A methionine lies amid leucines, an isoleucine and alanines on the largely helical surface of this target, a bacterial DUF4164 family protein. Around that greasy patch are arginines from near the N-terminus and acidic residues from further along the chain. The binder is an antibody Fv, numbered sequentially along VH and along VL. All structures and binding effects here are computed estimates that only experiment could confirm.

Target: MTDKSARLFEIDNRIAAIRQEISDLTNRSSAVSGQASEDALAQQIEDRETQLAALQDMREALAETSE

Starting design: VH: EVQLQQSGTVLARPGTSVKMSCKASGYTFTKDSFHWVKQRPGQGLEWIGSIKPEIGKANYKQKFKGKAKLTAVTSASTAYMEVNSLTNEDSAVYYCTRTERGRDKDYWGQGTLVTVSA VL: DIQMTQTTSSLSASLGDRVTIGCRASQDVFLALNWYQQKPDGAVRLLIYYGSQLDSGVPSRFSGSGSGTHFSLTISNLEQEDIGTYFCHQFLHRPQTFGSGTKLEIK

Modelled complex:
Amino acid sequence: MTDKSARLFEIDNRIAAIRQEISDLTNRSSAVSGQASEDALAQQIEDRETQLAALQDMREALAETSE
Amino acid sequence: EVQLQQSGTVLARPGTSVKMSCKASGYTFTKDSFHWVKQRPGQGLEWIGSIKPEIGKANYKQKFKGKAKLTAVTSASTAYMEVNSLTNEDSAVYYCTRTERGRDKDYWGQGTLVTVSA
Amino acid sequence: DIQMTQTTSSLSASLGDRVTIGCRASQDVFLALNWYQQKPDGAVRLLIYYGSQLDSGVPSRFSGSGSGTHFSLTISNLEQEDIGTYFCHQFLHRPQTFGSGTKLEIK
Repeated sequence: MTDKSARLFEIDNRIAAIRQEISDLTNRSSAVSGQASEDALAQQIEDRETQLAALQDMREALAETSE
Repeated sequence: EVQLQQSGTVLARPGTSVKMSCKASGYTFTKDSFHWVKQRPGQGLEWIGSIKPEIGKANYKQKFKGKAKLTAVTSASTAYMEVNSLTNEDSAVYYCTRTERGRDKDYWGQGTLVTVSA
Repeated sequence: DIQMTQTTSSLSASLGDRVTIGCRASQDVFLALNWYQQKPDGAVRLLIYYGSQLDSGVPSRFSGSGSGTHFSLTISNLEQEDIGTYFCHQFLHRPQTFGSGTKLEIK
């Protein structure tokens, strides 16, 4: 496995994990009641969405490099 | 050759605003974000926020929300930052930076020195 | 906010030395860590991106290692032009944060 391929694999695995976390948090958000609980889950979702964007940027940038 | 050229030194009075610019040249103004970083004299680097010029979406560190305003003009390949209600704490060098995808990574502007004094 | 801790605030070394600068994140930042050099005149350039990747045009005597929470920058065969302050920077979490810097002087 090339170094670039190994890095892309790591990034893709992390993206998949973050997407699953966002899905799980979204499901929990629709099932809870109370302002404080909803705000806390919304913040957790926003944090993961920020991480997802950074990971997607890293993936695009690395995919454009040569090995 | 890619460059980020920032506007010149600003001497300002407390309570006023400053708008500084960061022009990209030798580089397609794309989906990559412009970031702004503050450095007070003798201190480290503090991230202010970023803007995606194609959609005009800005993100800010909480302490700079309402204090700094980021904008961009894609046709001029220029990002702007306005800092309002200036105080001595705003005296700093302000850098703009941009990350290009692929092999060439970061470009940093030369910095804009802002000095706030009565 | 993610705290980025650089263990050494200043460092004095001789020409030809090998030096290592550490950076610790308060939470996992994966590979989303860059190293920057700020020259005494204020000019900043990228050295290492994504924890270990050498930026184009940076001498191969610079290297980075680590992932997650512990990272290091190594400078081999120290040269006079390496004087400056070195910062780590994480961009996985918002707000993005920088280490406090390690000032390198040549004695």

The starting design is our first baseline, and each round modifies the best design so far.

## Round 1: VH Gly102Lys

VH Gly102, in CDR-H3, only grazes target Ala61, Glu64 and Thr65. If a lysine is introduced, the predicted verdict for binding is no change.

The lysine finds no steady partner, and the pose shifts. Elsewhere, gains such as a salt bridge from VH Lys57 to target Glu46 seem to offset losses such as the hydrogen bond from VL Ser52 to target Arg7. The baseline stays.

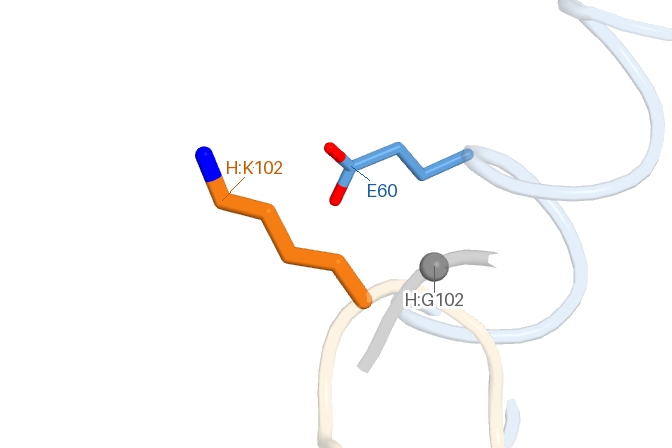
VH Gly102Lys near target Glu60, with the old binder laid onto the new pose, the old residue gray, the new one orange and the target blue. Only one of the repeated predictions is pictured each time, with dashes for its possible hydrogen bonds; the text goes by what most predictions agree on, which may be fewer bonds.

## Round 2: VL Ser52Ile

VL Ser52, in CDR-L2, hydrogen-bonds to target Arg7. Here we assess the isoleucine variant, and its modelled binding is weaker than the baseline's.

Isoleucine packs against Arg7 but has no side-chain oxygen to accept a hydrogen bond. The arginine apparently prefers a polar partner, so serine stays.

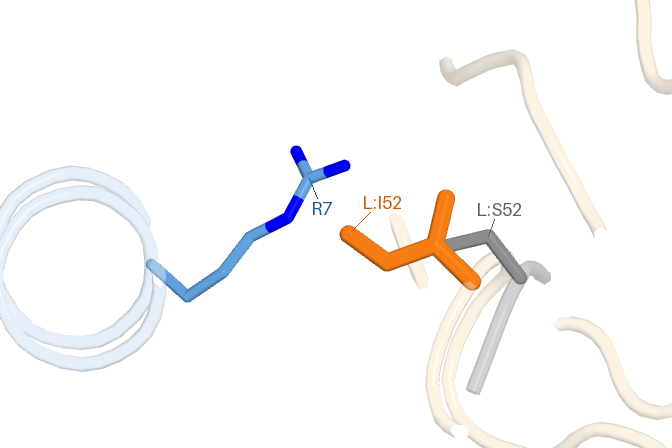
VL Ser52Ile beside target Arg7.

## Round 3: VL Phe91Trp

VL Phe91, in CDR-L3, rests against target Met58. The tryptophan variant, built from the baseline, is predicted to be the weaker binder.

The larger ring reaches target Ala54 as well as Met58, but the hydrogen bond from VL Ser52 to target Arg7 disappears. Extra bulk may nudge the neighboring loops out of position, and the substitution is dropped.

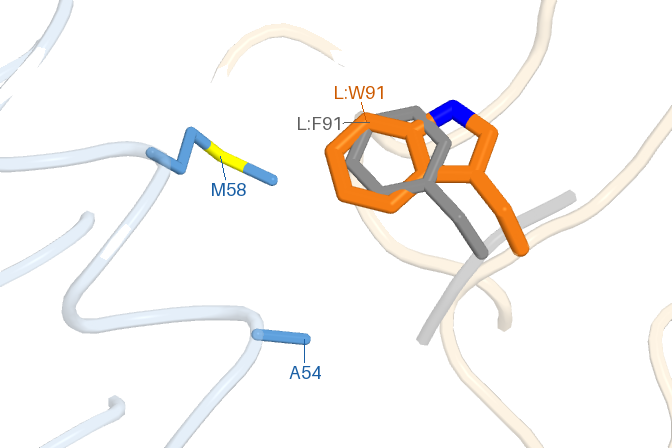
VL Phe91Trp with target Ala54 and Met58.

## Round 4: VL Phe30His

VL Phe30, in CDR-L1, lies across target Glu10, Ile11, Arg14 and Leu55. What histidine does to predicted binding is reduce it sharply.

The variant has no reliable docked arrangement, so I can't describe new contacts. A smaller, more polar ring probably covers Ile11 and Leu55 poorly. We keep the phenylalanine.

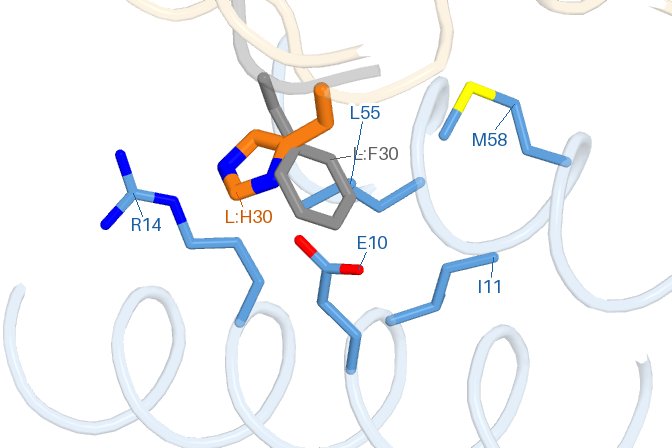
VL Phe30His with target Glu10, Ile11, Arg14, Leu55 and Met58.

## Round 5: VH Arg101Pro/VL Leu92Gly

VH Arg101, in CDR-H3, forms salt bridges with target Asp57 and Glu60, hydrogen-bonds to the Asp57 backbone and leans on Glu64. VL Leu92, in CDR-L3, sits against target Gln51 and Leu55. If both substitutions go in, the computed verdict is severe impairment.

No convincing complex emerges. Proline removes the charge and constrains the loop, while glycine removes a hydrophobic side chain. Either could be responsible, and neither is kept.

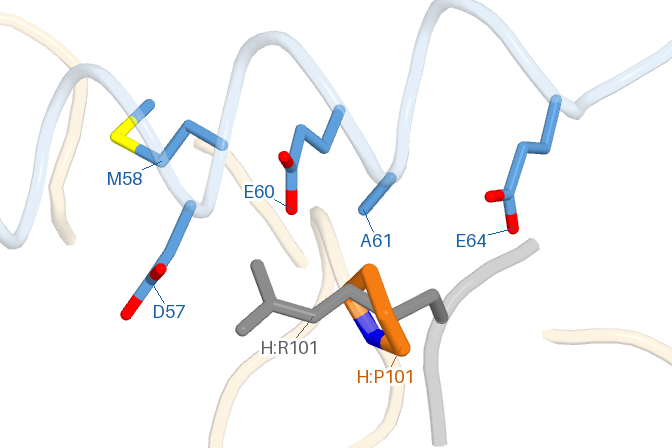
VH Arg101Pro with target Asp57, Met58, Glu60, Ala61 and Glu64, the variant laid onto the earlier pose.

## Round 6: VL Asp28Trp/Phe91Met

VL Asp28, in CDR-L1, pairs with target Arg14, while VL Phe91 contacts target Met58. This double variant's expected binding is far weaker than the baseline's.

Its placement on the target is uncertain. Tryptophan cannot supply the salt bridge and methionine trades a rigid ring for a flexible chain, but their effects can't be separated. Both are discarded.

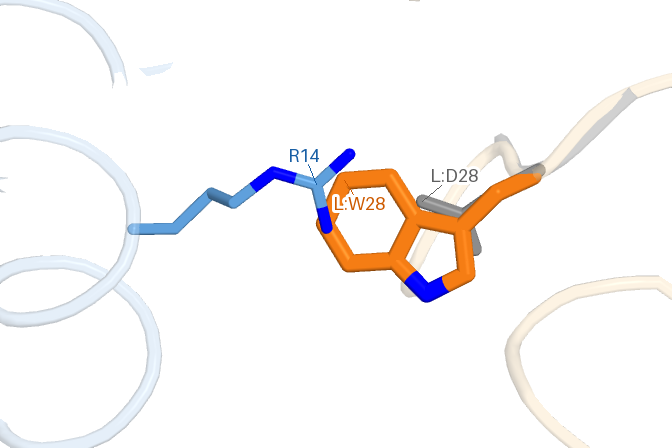
VL Asp28Trp beside target Arg14, the variant laid onto the earlier pose.

## Round 7: VL Phe30Thr/Leu92Lys

VL Phe30 and Leu92 both touch target Leu55, the former also covering Ile11 and the latter Gln51. Built from the baseline, the variant with threonine and lysine is predicted to be much the weaker binder.

Again there is no trustworthy pose. Shrinking one hydrophobic side chain and putting a charge on the other plausibly spoils their shared patch, though the blame can't be divided. The baseline stands.

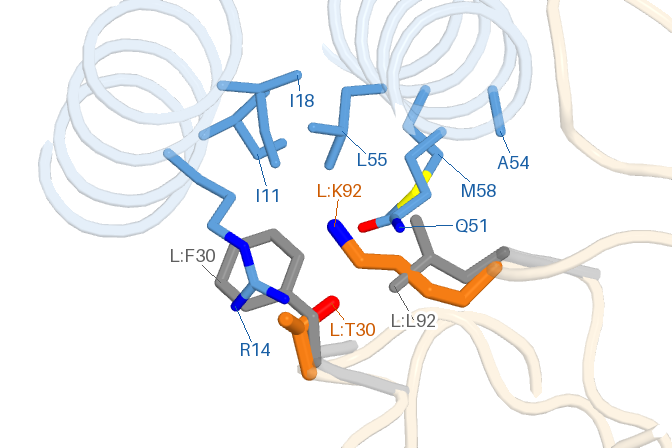
VL Phe30Thr/Leu92Lys with target residues including Ile11, Arg14, Gln51 and Leu55, the variant laid onto the earlier pose.

## Round 8: VH Lys31Arg/VL Ser52Asp

VH Lys31, in CDR-H1, just brushes target Glu60, and VL Ser52 has its hydrogen bond to target Arg7. What this pair of substitutions does to modelled binding is improve it.

VL Asp52 forms a salt bridge with Arg7, whereas VH Arg31 makes no lasting contact. VL Leu31 now packs on target Met58 as VL Phe91 lets go of it, and VL Tyr50 reaches target Ala61 and Leu62. The new charge pair is the tempting explanation, but neither substitution is tested alone. Both enter the new baseline.

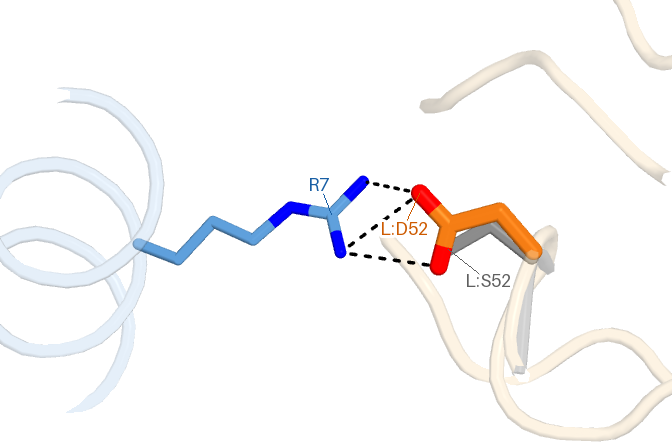
VL Ser52Asp beside target Arg7, the old binder laid onto the new pose.

## Round 9: VH Arg103Ile

VH Arg103, in CDR-H3, has no stable contact with the target. If isoleucine replaces it, the predicted verdict is no change.

Isoleucine doesn't engage the target either, which likely explains why such different chemistry matters so little. The baseline keeps its arginine.

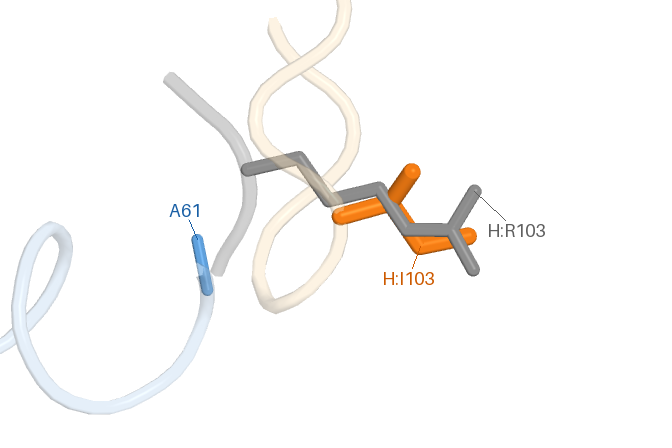
VH Arg103Ile near target Ala61.

## Round 10: VH Asn59Glu/VL Leu92Glu

VH Asn59, in CDR-H2, skims target Glu46, and VL Leu92 packs against target Gln51 and Leu55. The double glutamate variant has computed binding far weaker than the baseline's.

Neither glutamate holds a contact. VL Tyr50 gains a backbone hydrogen bond with target Arg7, but VL Arg94 loses its salt bridge to target Glu46. Repulsion near Glu46 and lost packing on Leu55 are both plausible causes. Neither substitution is retained.

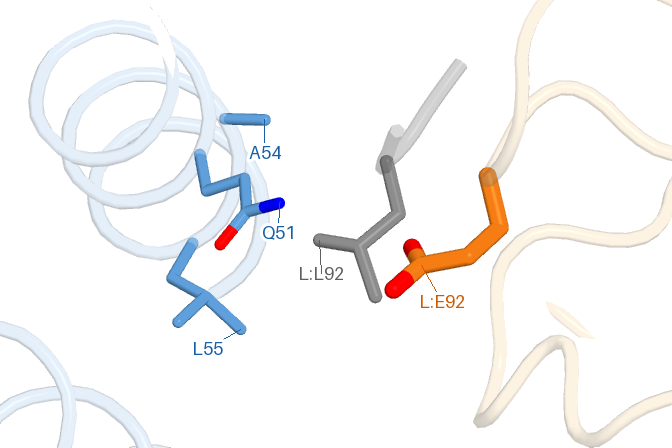
VL Leu92Glu with target Gln51, Ala54 and Leu55.

## Round 11: VL Phe30Asp

In this baseline, VL Phe30 covers target Met58 along with Glu10, Ile11, Arg14 and Leu55. The aspartate variant is predicted to be by far the weaker binder.

It fails to settle into a credible pose. An acid might seem to suit Arg14, but together with the histidine result, this suggests the position needs a large nonpolar surface. Phe30 stays.

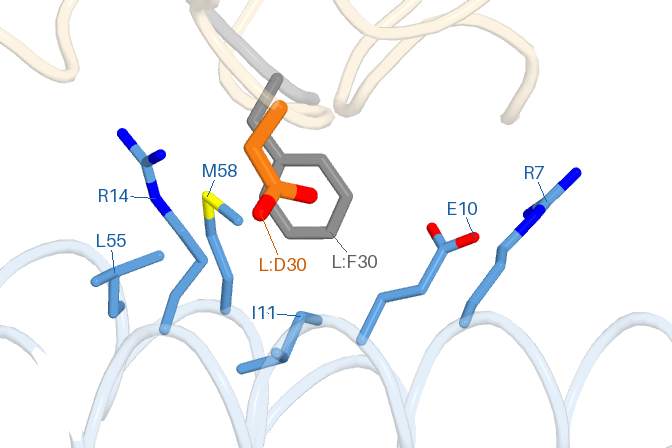
VL Phe30Asp with target Arg7, Glu10, Ile11, Arg14, Leu55 and Met58.

## Round 12: VH Lys57Phe

VH Lys57, in CDR-H2, forms a salt bridge with target Glu46 in the current baseline. What phenylalanine does to expected binding is reduce it.

The ring hardly meets Glu46, and VL Arg94 also loses its salt bridge to that glutamate. Leaving the acid without a positive partner probably accounts for the cost, so lysine stays.

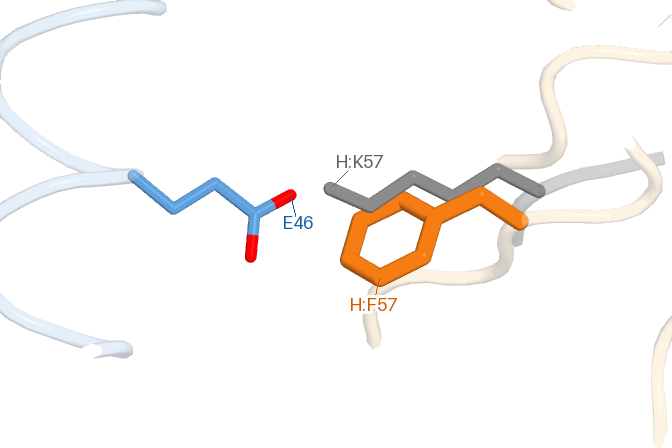
VH Lys57Phe beside target Glu46.

## Round 13: VL Arg94Ser

VL Arg94, in CDR-L3, lies against target Glu46 and forms salt bridges with it and Asp47. If serine is introduced, the modelled verdict is essentially no change.

Serine merely brushes target Thr50, so the contacts alone don't explain the tolerance. Perhaps these salt bridges are worth little in water, or VH Lys57 is partner enough for Glu46. With nothing gained, the arginine remains.

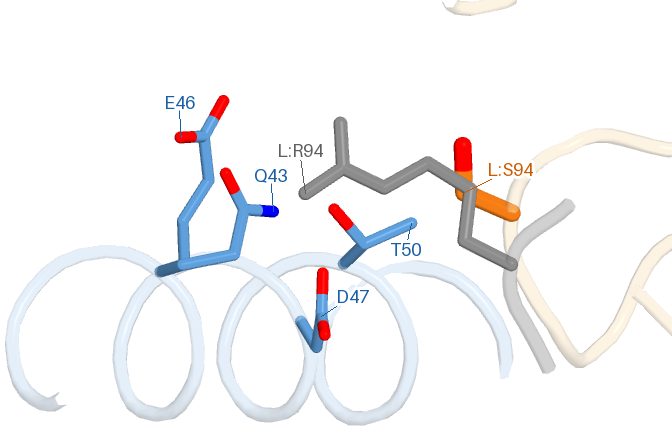
VL Arg94Ser with target Gln43, Glu46, Asp47 and Thr50.

## Round 14: VH Asn59Thr/VL Leu92Pro

VH Asn59 sits at the fringe of target Glu46, and VL Leu92 rests on target Gln51 and Leu55. For this variant, predicted binding falls far below the baseline's.

Threonine stays marginal, while proline only grazes target Thr50, Gln51 and Ala54 and misses Leu55. The bridge from VL Arg94 to target Glu46 also breaks, though it looked dispensable in the previous round. I suspect the proline, without a separate test to show it. Both substitutions are dropped.

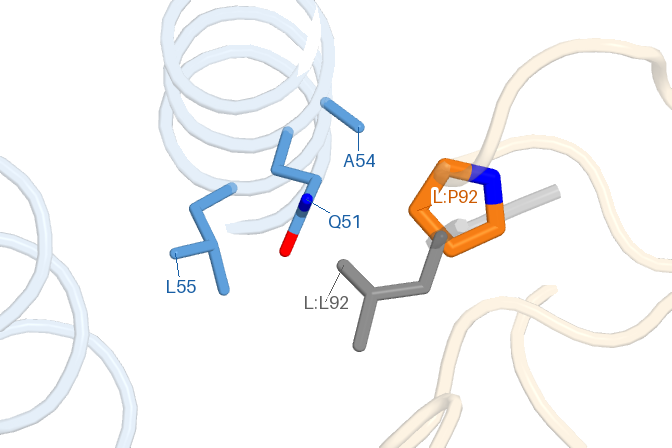
VL Leu92Pro with target Gln51, Ala54 and Leu55.

## Round 15: VL Leu92Thr/His93Gln

VL Leu92 packs on target Gln51 and Leu55, while its neighbor His93 now has only a glancing contact with Gln51. Built from the baseline, the double variant is computed to be a much weaker binder.

VL Gln93 hydrogen-bonds to target Gln51, but VL Thr92 only skims target Thr50 and Gln51. The added hydrogen bond seemingly cannot make up for leaving Leu55, although the substitutions aren't separated. The baseline stands.

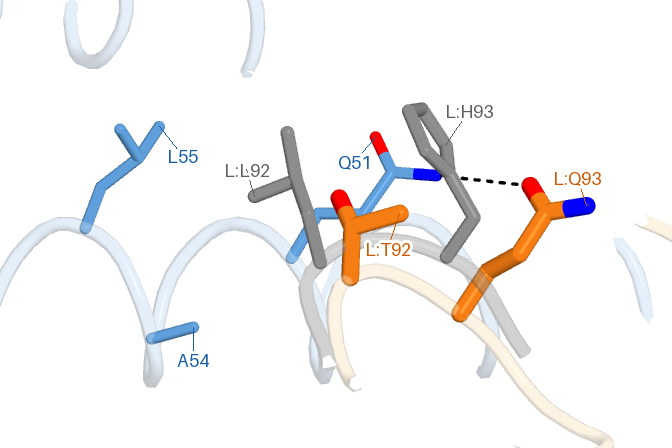
VL Leu92Thr/His93Gln with target Gln51, Ala54 and Leu55.

## Round 16: VH Asp104Gly

VH Asp104, in CDR-H3, makes no persistent target contact. What glycine does to predicted binding is improve it.

Its faint contact with target Ala61 hardly explains the gain. Removing a negative charge near an acidic stretch of the target might help, as might a more flexible loop. The substitution is carried forward.

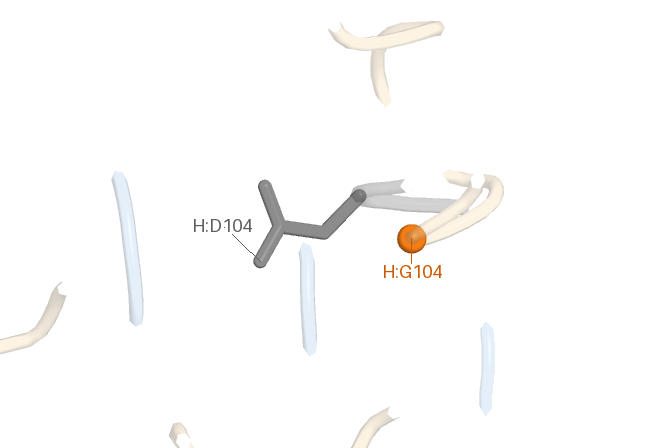
VH Asp104Gly, with no target residue close enough to be drawn.

## What the target wants

The best design overall carries VH Lys31Arg/Asp104Gly and VL Ser52Asp. It is predicted to bind far better than the starting design, with a confidently modelled interface.

Final design: VH: EVQLQQSGTVLARPGTSVKMSCKASGYTFTRDSFHWVKQRPGQGLEWIGSIKPEIGKANYKQKFKGKAKLTAVTSASTAYMEVNSLTNEDSAVYYCTRTERGRGKDYWGQGTLVTVSA VL: DIQMTQTTSSLSASLGDRVTIGCRASQDVFLALNWYQQKPDGAVRLLIYYGDQLDSGVPSRFSGSGSGTHFSLTISNLEQEDIGTYFCHQFLHRPQTFGSGTKLEIK

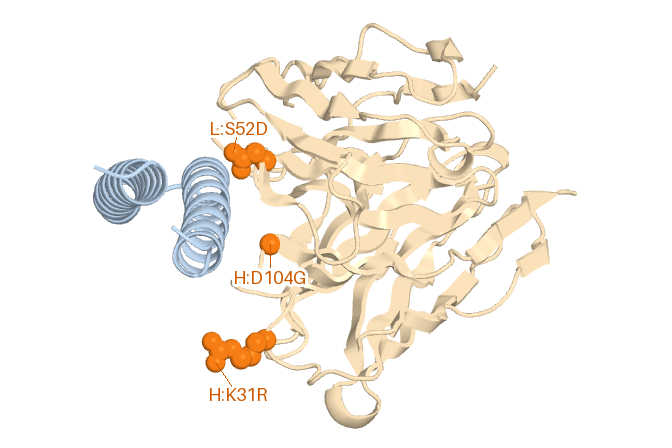
The final complex, with the target pale blue, the binder pale orange and side chains that differ from the start as orange spheres.

The predictions favor a hydrophobic center supplied by VL. Position 30 wants a large nonpolar ring such as phenylalanine over target Ile11, Leu55 and Met58. Leucine looks best at VL 92, against target Gln51 and Leu55: every variant replacing it fares far worse, though always with another substitution alongside. VL Leu31 and Tyr50 also cover target Met58, with Tyr50 hydrogen-bonding to its backbone, and VL Tyr50 and Gln53 pack on target Leu62.

Around that center, the predictions favor complementary charges: aspartates at VL 28 and 52 for target Arg14 and Arg7, lysine at VH 57 for target Glu46, and arginine at VH 101 for target Asp57. Of these, only the lysine is tested in isolation. VL 94 and VH 103 tolerate the replacements tried, and glycine is preferred to aspartate at VH 104.

The predictions argue against small or polar residues at VL 30 and probably VL 92, tryptophan at VL 91, and hydrophobic side chains in place of the polar partners of target Arg7 and Glu46.